The starting design is a nanobody (VHH) modelled against dCTP deaminase from Wigglesworthia glossinidia brevipalpis. It sits across a patch of target strands and loops, using all three CDR loops and part of its framework.

Target sequence: MRLCDRDIEIWLKKNKLIITPRPSKDRINGATVDLKLWNKFRIFESYNAAYIDFDLISSLKNNNSNSWNYNMTNEIKISEKEKFFLHPGELVLALTLESITIPDNLIGWLDGRSSLARFGLMVHATSHRIDPGWSGNIVLEFYNSGKLPILLRPNMIIGSISFELLTNSAIRPYNKKKNAKYLNQIDTVIKINNLT

Starting design: QLQLVESGGGLVQPGGSLRLSCAASGFTVSDYNMAWVRQPHGKGLEYIATILDTGGSTYYSDSVKGRFTISRDNAKNTLYLQMNSLKPEDTAMYYCARLGSFDGGGPDYKGQGTQVTVSS

The predicted pose of the binder on its target:
């Protein structure tokens, strides 16, 4: 079952669901919370690579300097008065203004706005699911499927999130998979095989 | 190198006050949404106060609203949390956090924390 606007307000008040900055009530409607665009983008640059190799990207993750995002993208920040134009066929990463912490008994579902989508703005490729135990800003995968550049501004409403109640708390929520494998070791399955 | 260093924690009686500081290096505090986050022993993280990079608007959880104040000093590149009317339930490890990670869940950076204990 999904949380309605009444449920969302109660869960926020009780600190069972955390959204910071706290959304005003006019952004909580029916079963969704409207989300705003923050002011940071990562743009994909042409480098000396002819194709994407996921095995190579995995190797770069093992280095002490950068994730694949930093090797393949440049970060830009725009002011409140600046404009960002998303050109047809362009893929850009962005962030919601809000940081969202989802408990282990909820799952989040991100959707774009129909009014923006009809002009070609896509806000996710495959990652509209926000897992139990997630904490942080939502990464947006902007793509322009239309014919004209789309103007993006900081603080515009770019999408919405709804929350679905799980039948039980997840035993492997996002925060436990990342940090809780037996005492911060790398392999999350080691607790079953080699733990204490 | 990016660094966040919290200080100003300690033992205080109920009704008392503390001021926490977070010295940032390697980045400009006013360029990011910044937060104070606390973790009571054996419990999850609670985002208690946020200050926006643009306009300096502040937001608080219901548990601390009216008692705690987040602020920053751009000249010292430092974030503050003024805590008044402290209660035993405010006992926790307190962290400052930089928000806006592209690399997945969690704050972009978090300090090592400072312990606040409210006890008679």
């Amino acid at each position: 079952m999904r949380l309605c606007d009444r449920d969302i307000e109660i869960w926020l008040k009780k600190n069972k669901l955390i959204i910071t900055p706290r959304p005003s009530k006019d952004r909580i409607n029916g079963a969704t919370v409207d989300l705003k665009l923050w002011n940071k983008f990562r743009i994909f640059e042409s480098y000396n690579a002819a194709y994407i190799d996921f095995d190579l990207i995995s190797s770069l993750k093992n280095n002490n300097s950068n994730s694949w995002n930093y090797n393949m993208t440049n970060e830009i920040k725009i002011s409140e008065k600046e404009k960002f134009f998303l050109h047809p066929g362009e893929l850009v990463l962005a962030l919601t203004l809000e940081s969202i912490t989802i408990p282990d008994n909820l799952i989040g579902w991100l959707d774009g706005r129909s009014s923006l989508a009809r002009f070609g703005l896509m806000v996710h490729a495959t990652s509209h699911r926000i897992d139990p135990g997630w904490s942080g800003n939502i990464v947006l995968e902007f793509y322009n499927s239309g014919k004209l550049p789309i103007l993006l501004r900081p603080n515009m409403i770019i999408g919405s999130i709804s929350f679905e109640l799980l039948t039980n708390s997840a035993i492997r929520p996002y925060n436990k998979k990342k940090n809780a494998k037996y005492l911060n070791q790398i392999d999350t399955v080691i607790k079953i095989n080699n733990l204490t | 190198q990016l660094q966040l260093v919290e200080s100003g924690g300690g033992l205080v009686q109920p009704g008392g006050s503390l001021r926490l500081s977070c010295a940032a290096s390697g980045f400009t505090v006013s360029d990011y949404n910044m937060a104070w986050v606390r973790q009571p022993h054996g419990k999850g993280l609670e985002y208690i106060a946020t200050i926006l990079d643009t306009g300096g608007s502040t937001y608080y959880s219901d548990s601390v609203k009216g008692r705690f104040t987040i602020s920053r000093d751009n000249a010292k590149n430092t974030l503050y949390l003024q805590m008044n009317s402290l209660k035993p339930e405010d006992t926790a490890m307190y962290y400052c956090a930089r928000l806006g990670s592209f690399d997945g869940g969690g704050p972009d950076y978090k300090g090592q924390g400072t312990q606040v204990t409210v006890s008679s």

Numbering is sequential along each chain rather than by an antibody scheme. Binder D31 in CDR1 and D53 in CDR2 form salt bridges with target K77, while binder N33 and D53 lie against target W38. In CDR3, F102 nestles among target K40, F41, R42, L93, A94 and L95. Framework residue Y47 rests on target I18 and T20.

The structures and binding effects described here, however plausible, are computed rather than measured.

## Design 1: D103L

D103L, in CDR3, is predicted to be deleterious relative to the start. The aspartate only grazes target N69 and K178, whereas leucine packs against D187, T188 and K191. Elsewhere, binder D53 loses its salt bridge to target K77, which may cost more than the added packing returns.

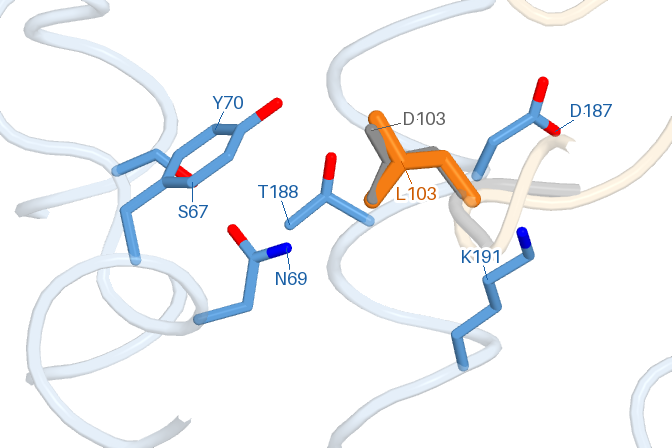
D103L near target N69, D187, T188 and K191, with the old side chain gray, the new one orange and target residues blue. Here and below, any dashes link polar atoms that lie close in one sampled model; some don't hold up in repeat predictions, and the text doesn't count them.

## Design 2: G105S

The CDR3 substitution G105S is predicted to be neutral, so the start remains the running best. Like glycine, serine merely skirts target S135 and Y174. Its hydroxyl finds no hydrogen-bond partner on the target and seems to add little.

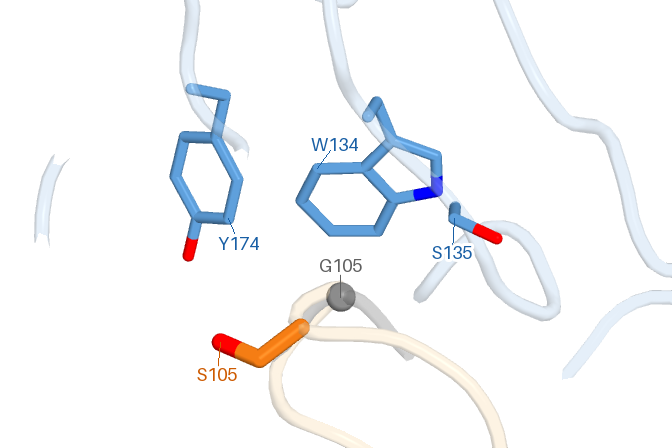
G105S beside target W134, S135 and Y174.

## Design 3: G104K

G104K, one position earlier, is favored by the calculation and becomes the running best. Glycine has only glancing contact with target W134, Y174 and K178. In a shifted pose, lysine packs against W134 and makes a backbone hydrogen bond to Y174. No salt bridge appears here, so the benefit may come from that bond and from laying lysine's long hydrocarbon stem against an aromatic ring.

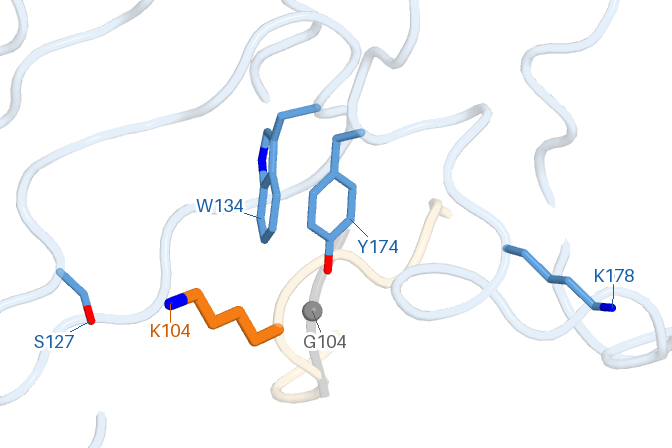
G104K among target S127, W134, Y174 and K178.

## Design 4: K104L

K104L underperforms the running best in silico, and lysine stays. Leucine meets target K178 and I192 but gives up the W134 packing and the Y174 hydrogen bond. Those replacement contacts apparently do not cover the loss.

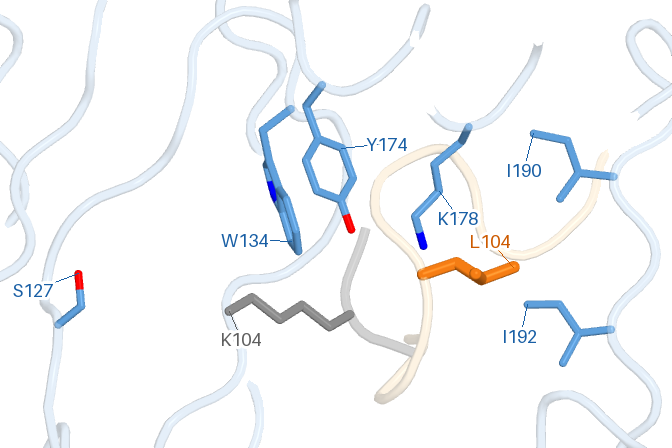
K104L with target W134, Y174, K178 and I192.

## Design 5: D53Q

In CDR2, D53Q is predicted to be severely damaging. The aspartate packs against target W38, hydrogen-bonds to W38 and N39, and pairs with K77. Glutamine is longer and uncharged, so it probably cannot sustain this network. The variant cannot be placed reliably, leaving its contacts unknown.

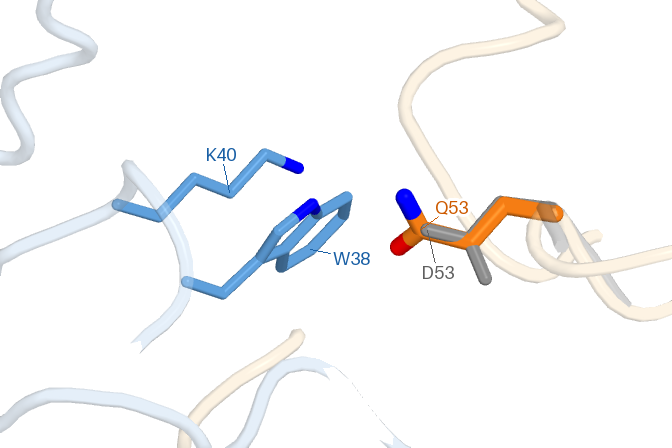
D53Q near target W38 and K40, with the old binder laid onto the new pose.

## Design 6: G106S

G106S, in CDR3, is predicted to be tolerated but is not kept. Glycine brushes target S135 and G136, and serine is similarly loose beside S135 and V189. The pose shifts and the binder's N-terminus picks up contacts, without a net advantage.

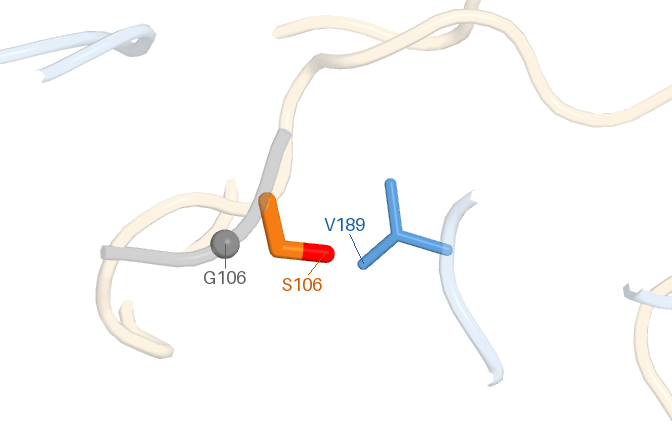
G106S next to target V189.

## Design 7: K104F

K104F is level with the running best by the score, so lysine is retained. As the pose shifts, phenylalanine trades target W134 and Y174 for packing against L93, V139, I186 and D187. The aromatic ring seems to find adequate compensation where leucine did not.

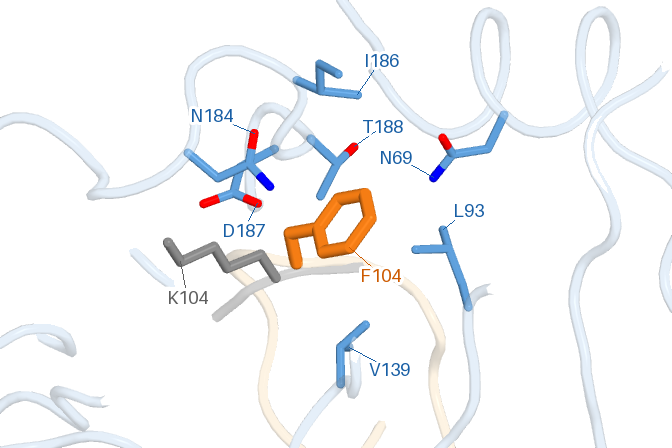
K104F among target L93, V139, I186 and D187.

## Design 8: L99F

L99F, near the start of CDR3, is strongly disfavored by the calculation. Leucine sits lightly among target T20, W38, S99 and N137. Phenylalanine presses on S99, but the pose moves and CDR1 loses the D31 salt bridge to target K77 and the Y32 hydrogen bond to target K40. There may be too little room for the ring.

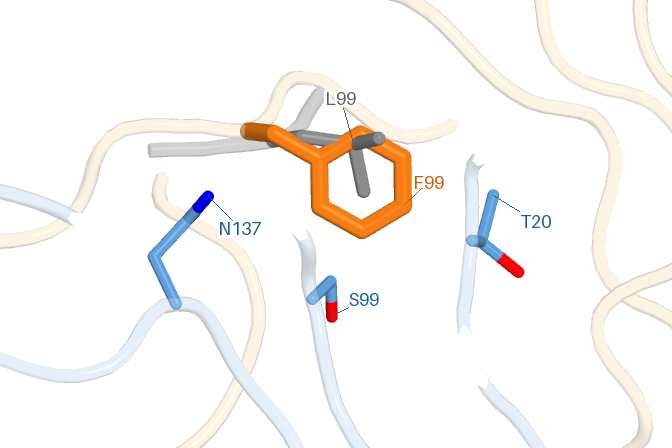
L99F with target T20, S99 and N137.

## Design 9: D31W + Y32W

The CDR1 pair D31W + Y32W is far inferior by the score. W31 replaces the salt bridge to target K77 with packing and a backbone hydrogen bond. W32 lies against target W38 and K40 but lacks tyrosine's hydrogen bond to K40. The pose also shifts. Bulk seems a poor exchange for these polar contacts, though the design cannot show each substitution's share.

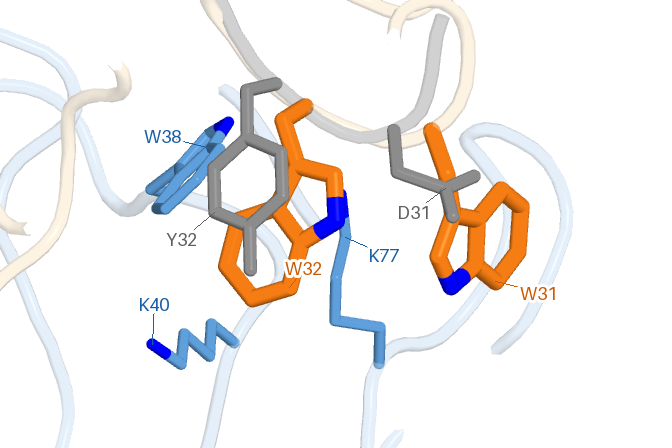
D31W + Y32W beside target W38, K40 and K77.

## Design 10: S101W

S101W, in CDR3, is predicted to be highly deleterious. Serine makes faint contact with target L95, N137 and V139. Tryptophan instead lies against target K40, E75, I76 and K77 in a different pose, suggesting that the original arrangement cannot house it.

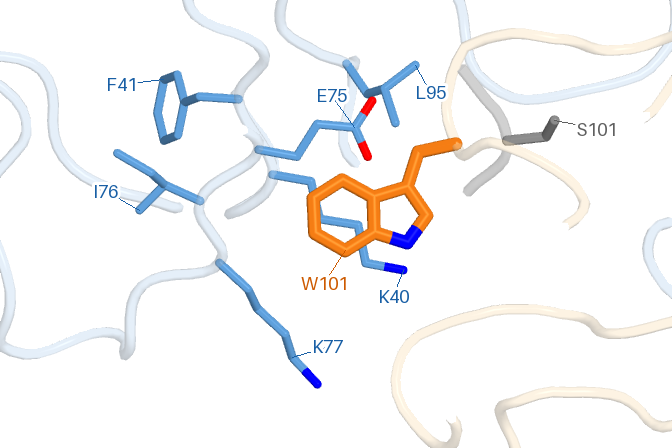
S101W with target K40, E75, I76, K77 and L95.

## Design 11: G105V

With G105V, the calculation sees little change, and glycine stays. Valine turns a light touch on target Y174 into packing and adds a backbone-to-backbone hydrogen bond with S135. In the shifted pose, however, binder Y32 loses its hydrogen bond to target K40, perhaps cancelling the gain.

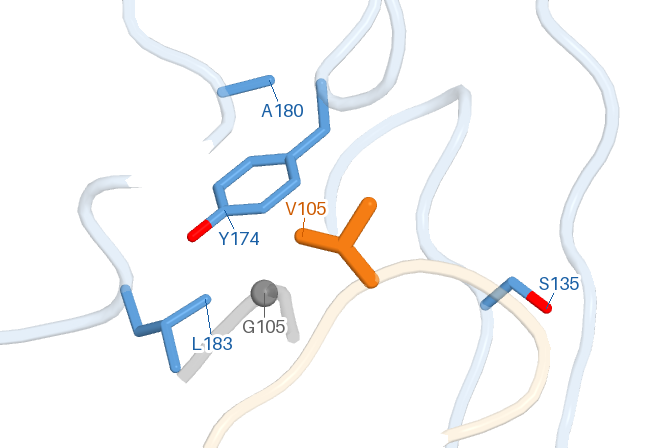
G105V near target S135, Y174, A180 and L183, with the old binder laid onto the new pose.

## Design 12: N33F

N33F, in CDR1, underperforms badly in silico. Asparagine both packs against target W38 and hydrogen-bonds to it. Phenylalanine's side chain is larger and cannot form such a bond. Either difference could matter, but no dependable pose emerges to distinguish them.

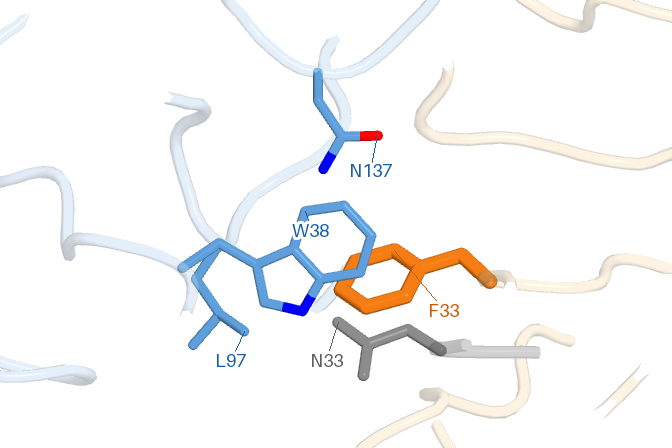
N33F with target W38, L97 and N137.

## Design 13: T54D

The CDR2 substitution T54D is disfavored by the calculation. Threonine hydrogen-bonds to target N39 and rests against E80, while aspartate loses the bond and scarcely reaches E80. Repulsion between the two carboxylates is a plausible cause, and the accompanying shift also removes polar contacts from CDR1.

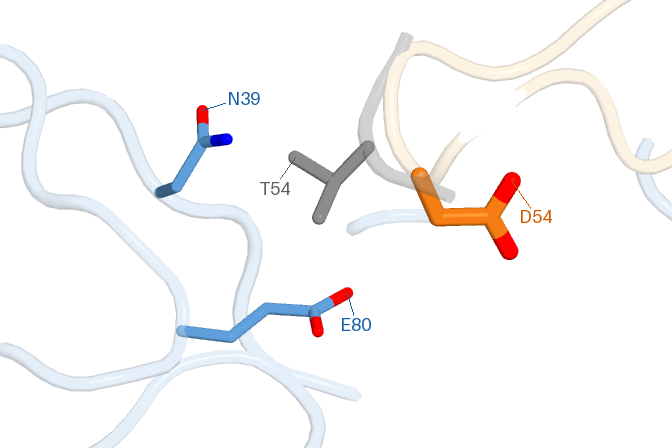
T54D beside target N39 and E80.

## Design 14: L52M + P107Q

L52M + P107Q is predicted to be advantageous, and both join K104 in the new running best. In CDR2, leucine hardly reaches target L97, whereas methionine packs against P21 and L97. In CDR3, proline grazes target S135, whereas glutamine lies against W134 and Y174. Both flexible side chains appear to fill underused space as the pose adjusts, but neither can be credited alone.

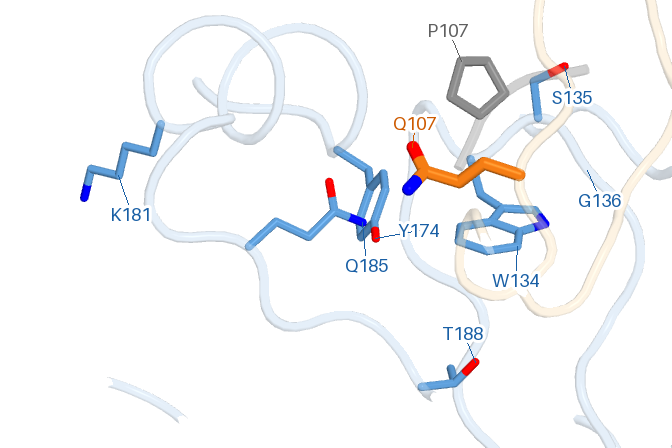
P107Q with target W134, S135, G136 and Y174.

## Design 15: M52L + D108M

M52L + D108M is predicted to be neutral and is not carried forward. Restoring leucine leaves only a light touch on target P21. In CDR3, M108 keeps aspartate's packing and backbone hydrogen bond with target S135, but loses its contacts with S99 and G136. A bond between backbones can survive a side-chain change, which may help explain the tolerance, although the two substitutions could also offset each other.

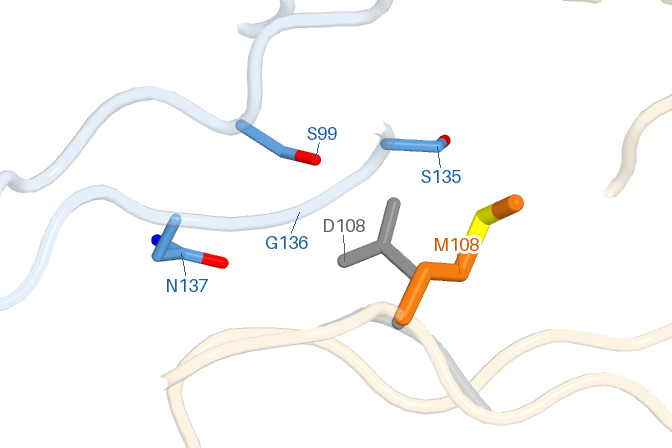
D108M near target S99, S135, G136 and N137.

## Design 16: T54N

T54N performs on a par with the running best in silico, so threonine remains. Asparagine exchanges the hydrogen bond to target N39 for one to E80, and packs against W38 instead of E80. It resembles aspartate in size but is uncharged and can donate a hydrogen bond, supporting the idea that charge is the trouble with T54D.

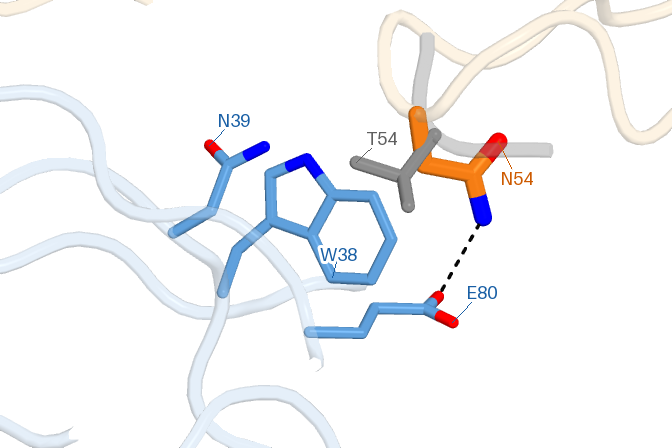
T54N beside target W38, N39 and E80.

## Design 17: M52I

M52I is slightly superior by the score and becomes the running best. Isoleucine keeps the packing against target P21 but not L97, while binder N33 gains a hydrogen bond to the backbone of target L97. The shorter, branched side chain may leave room for that bond.

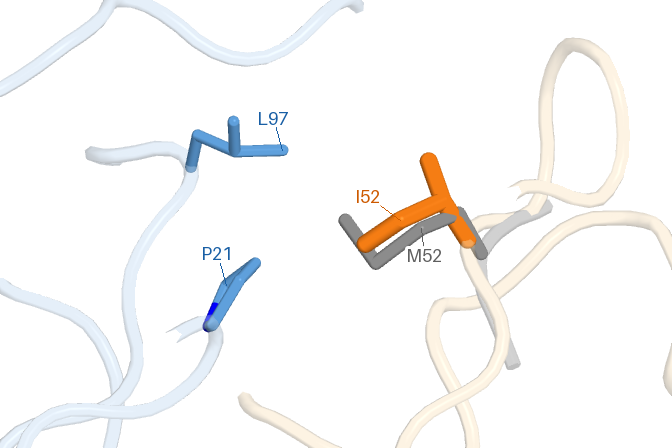
M52I with target P21 and L97.

## Design 18: Y32W

Y32W, now without D31W, is predicted to be damaging and is not kept. Both rings pack against target W38 and K40, but only tyrosine hydrogen-bonds to K40. Binder N33 also loses its bond to target L97, so the larger ring may disturb its neighbor as well.

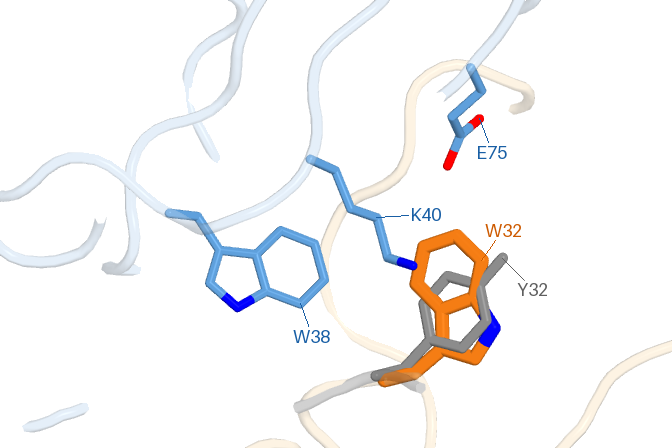
Y32W near target W38, K40 and E75.

## The resulting design

The best design overall is design 17, carrying L52I + G104K + P107Q. It is far superior to the start by the score, and its interface is predicted with confidence.

Final sequence: QLQLVESGGGLVQPGGSLRLSCAASGFTVSDYNMAWVRQPHGKGLEYIATIIDTGGSTYYSDSVKGRFTISRDNAKNTLYLQMNSLKPEDTAMYYCARLGSFDKGGQDYKGQGTQVTVSS

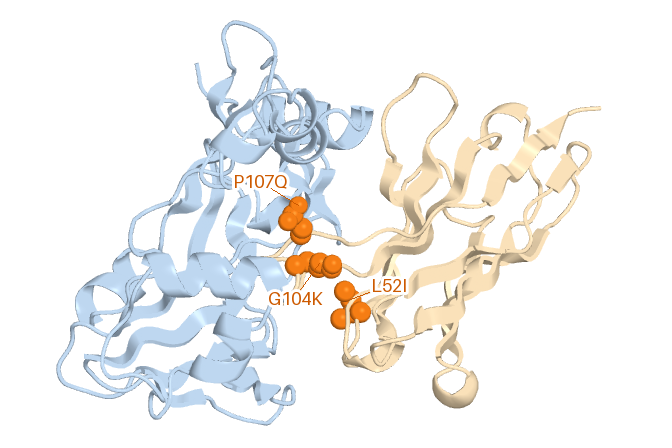
The final complex, with the target pale blue, the binder pale orange and the side chains of L52I + G104K + P107Q as orange spheres.

## What this target wants from a binder

The predictions favor a precise polar network around target W38, N39, K40 and K77. Binder D31 and D53 supply negative charge, Y32 combines a ring with a hydroxyl, and N33 offers a compact amide. Binder position 54, beside target E80, suits an uncharged polar residue such as threonine or asparagine. Binder F102 and Y47 provide packing in both the starting and final models, though neither is tested by substitution.

The predicted gains come from positions that begin with little contact. Long, flexible, polar-tipped side chains at binder 104 and 107 engage target W134 and Y174, with the evidence for 107 coming only from a paired substitution. At binder 52, a hydrophobic side chain against target P21 is favored, isoleucine narrowly over methionine.

Sparse contact does not always mean an opportunity: the substitutions tried at binder 105 and 106 bring no predicted benefit. The calculations argue against enlarging binder 32, 33, 99 or 101 with bulky aromatics, placing leucine at 103 or 104, replacing D53 with glutamine, or adding negative charge at 54. Extra packing is generally not favored when it costs the polar contacts of CDR1 and CDR2.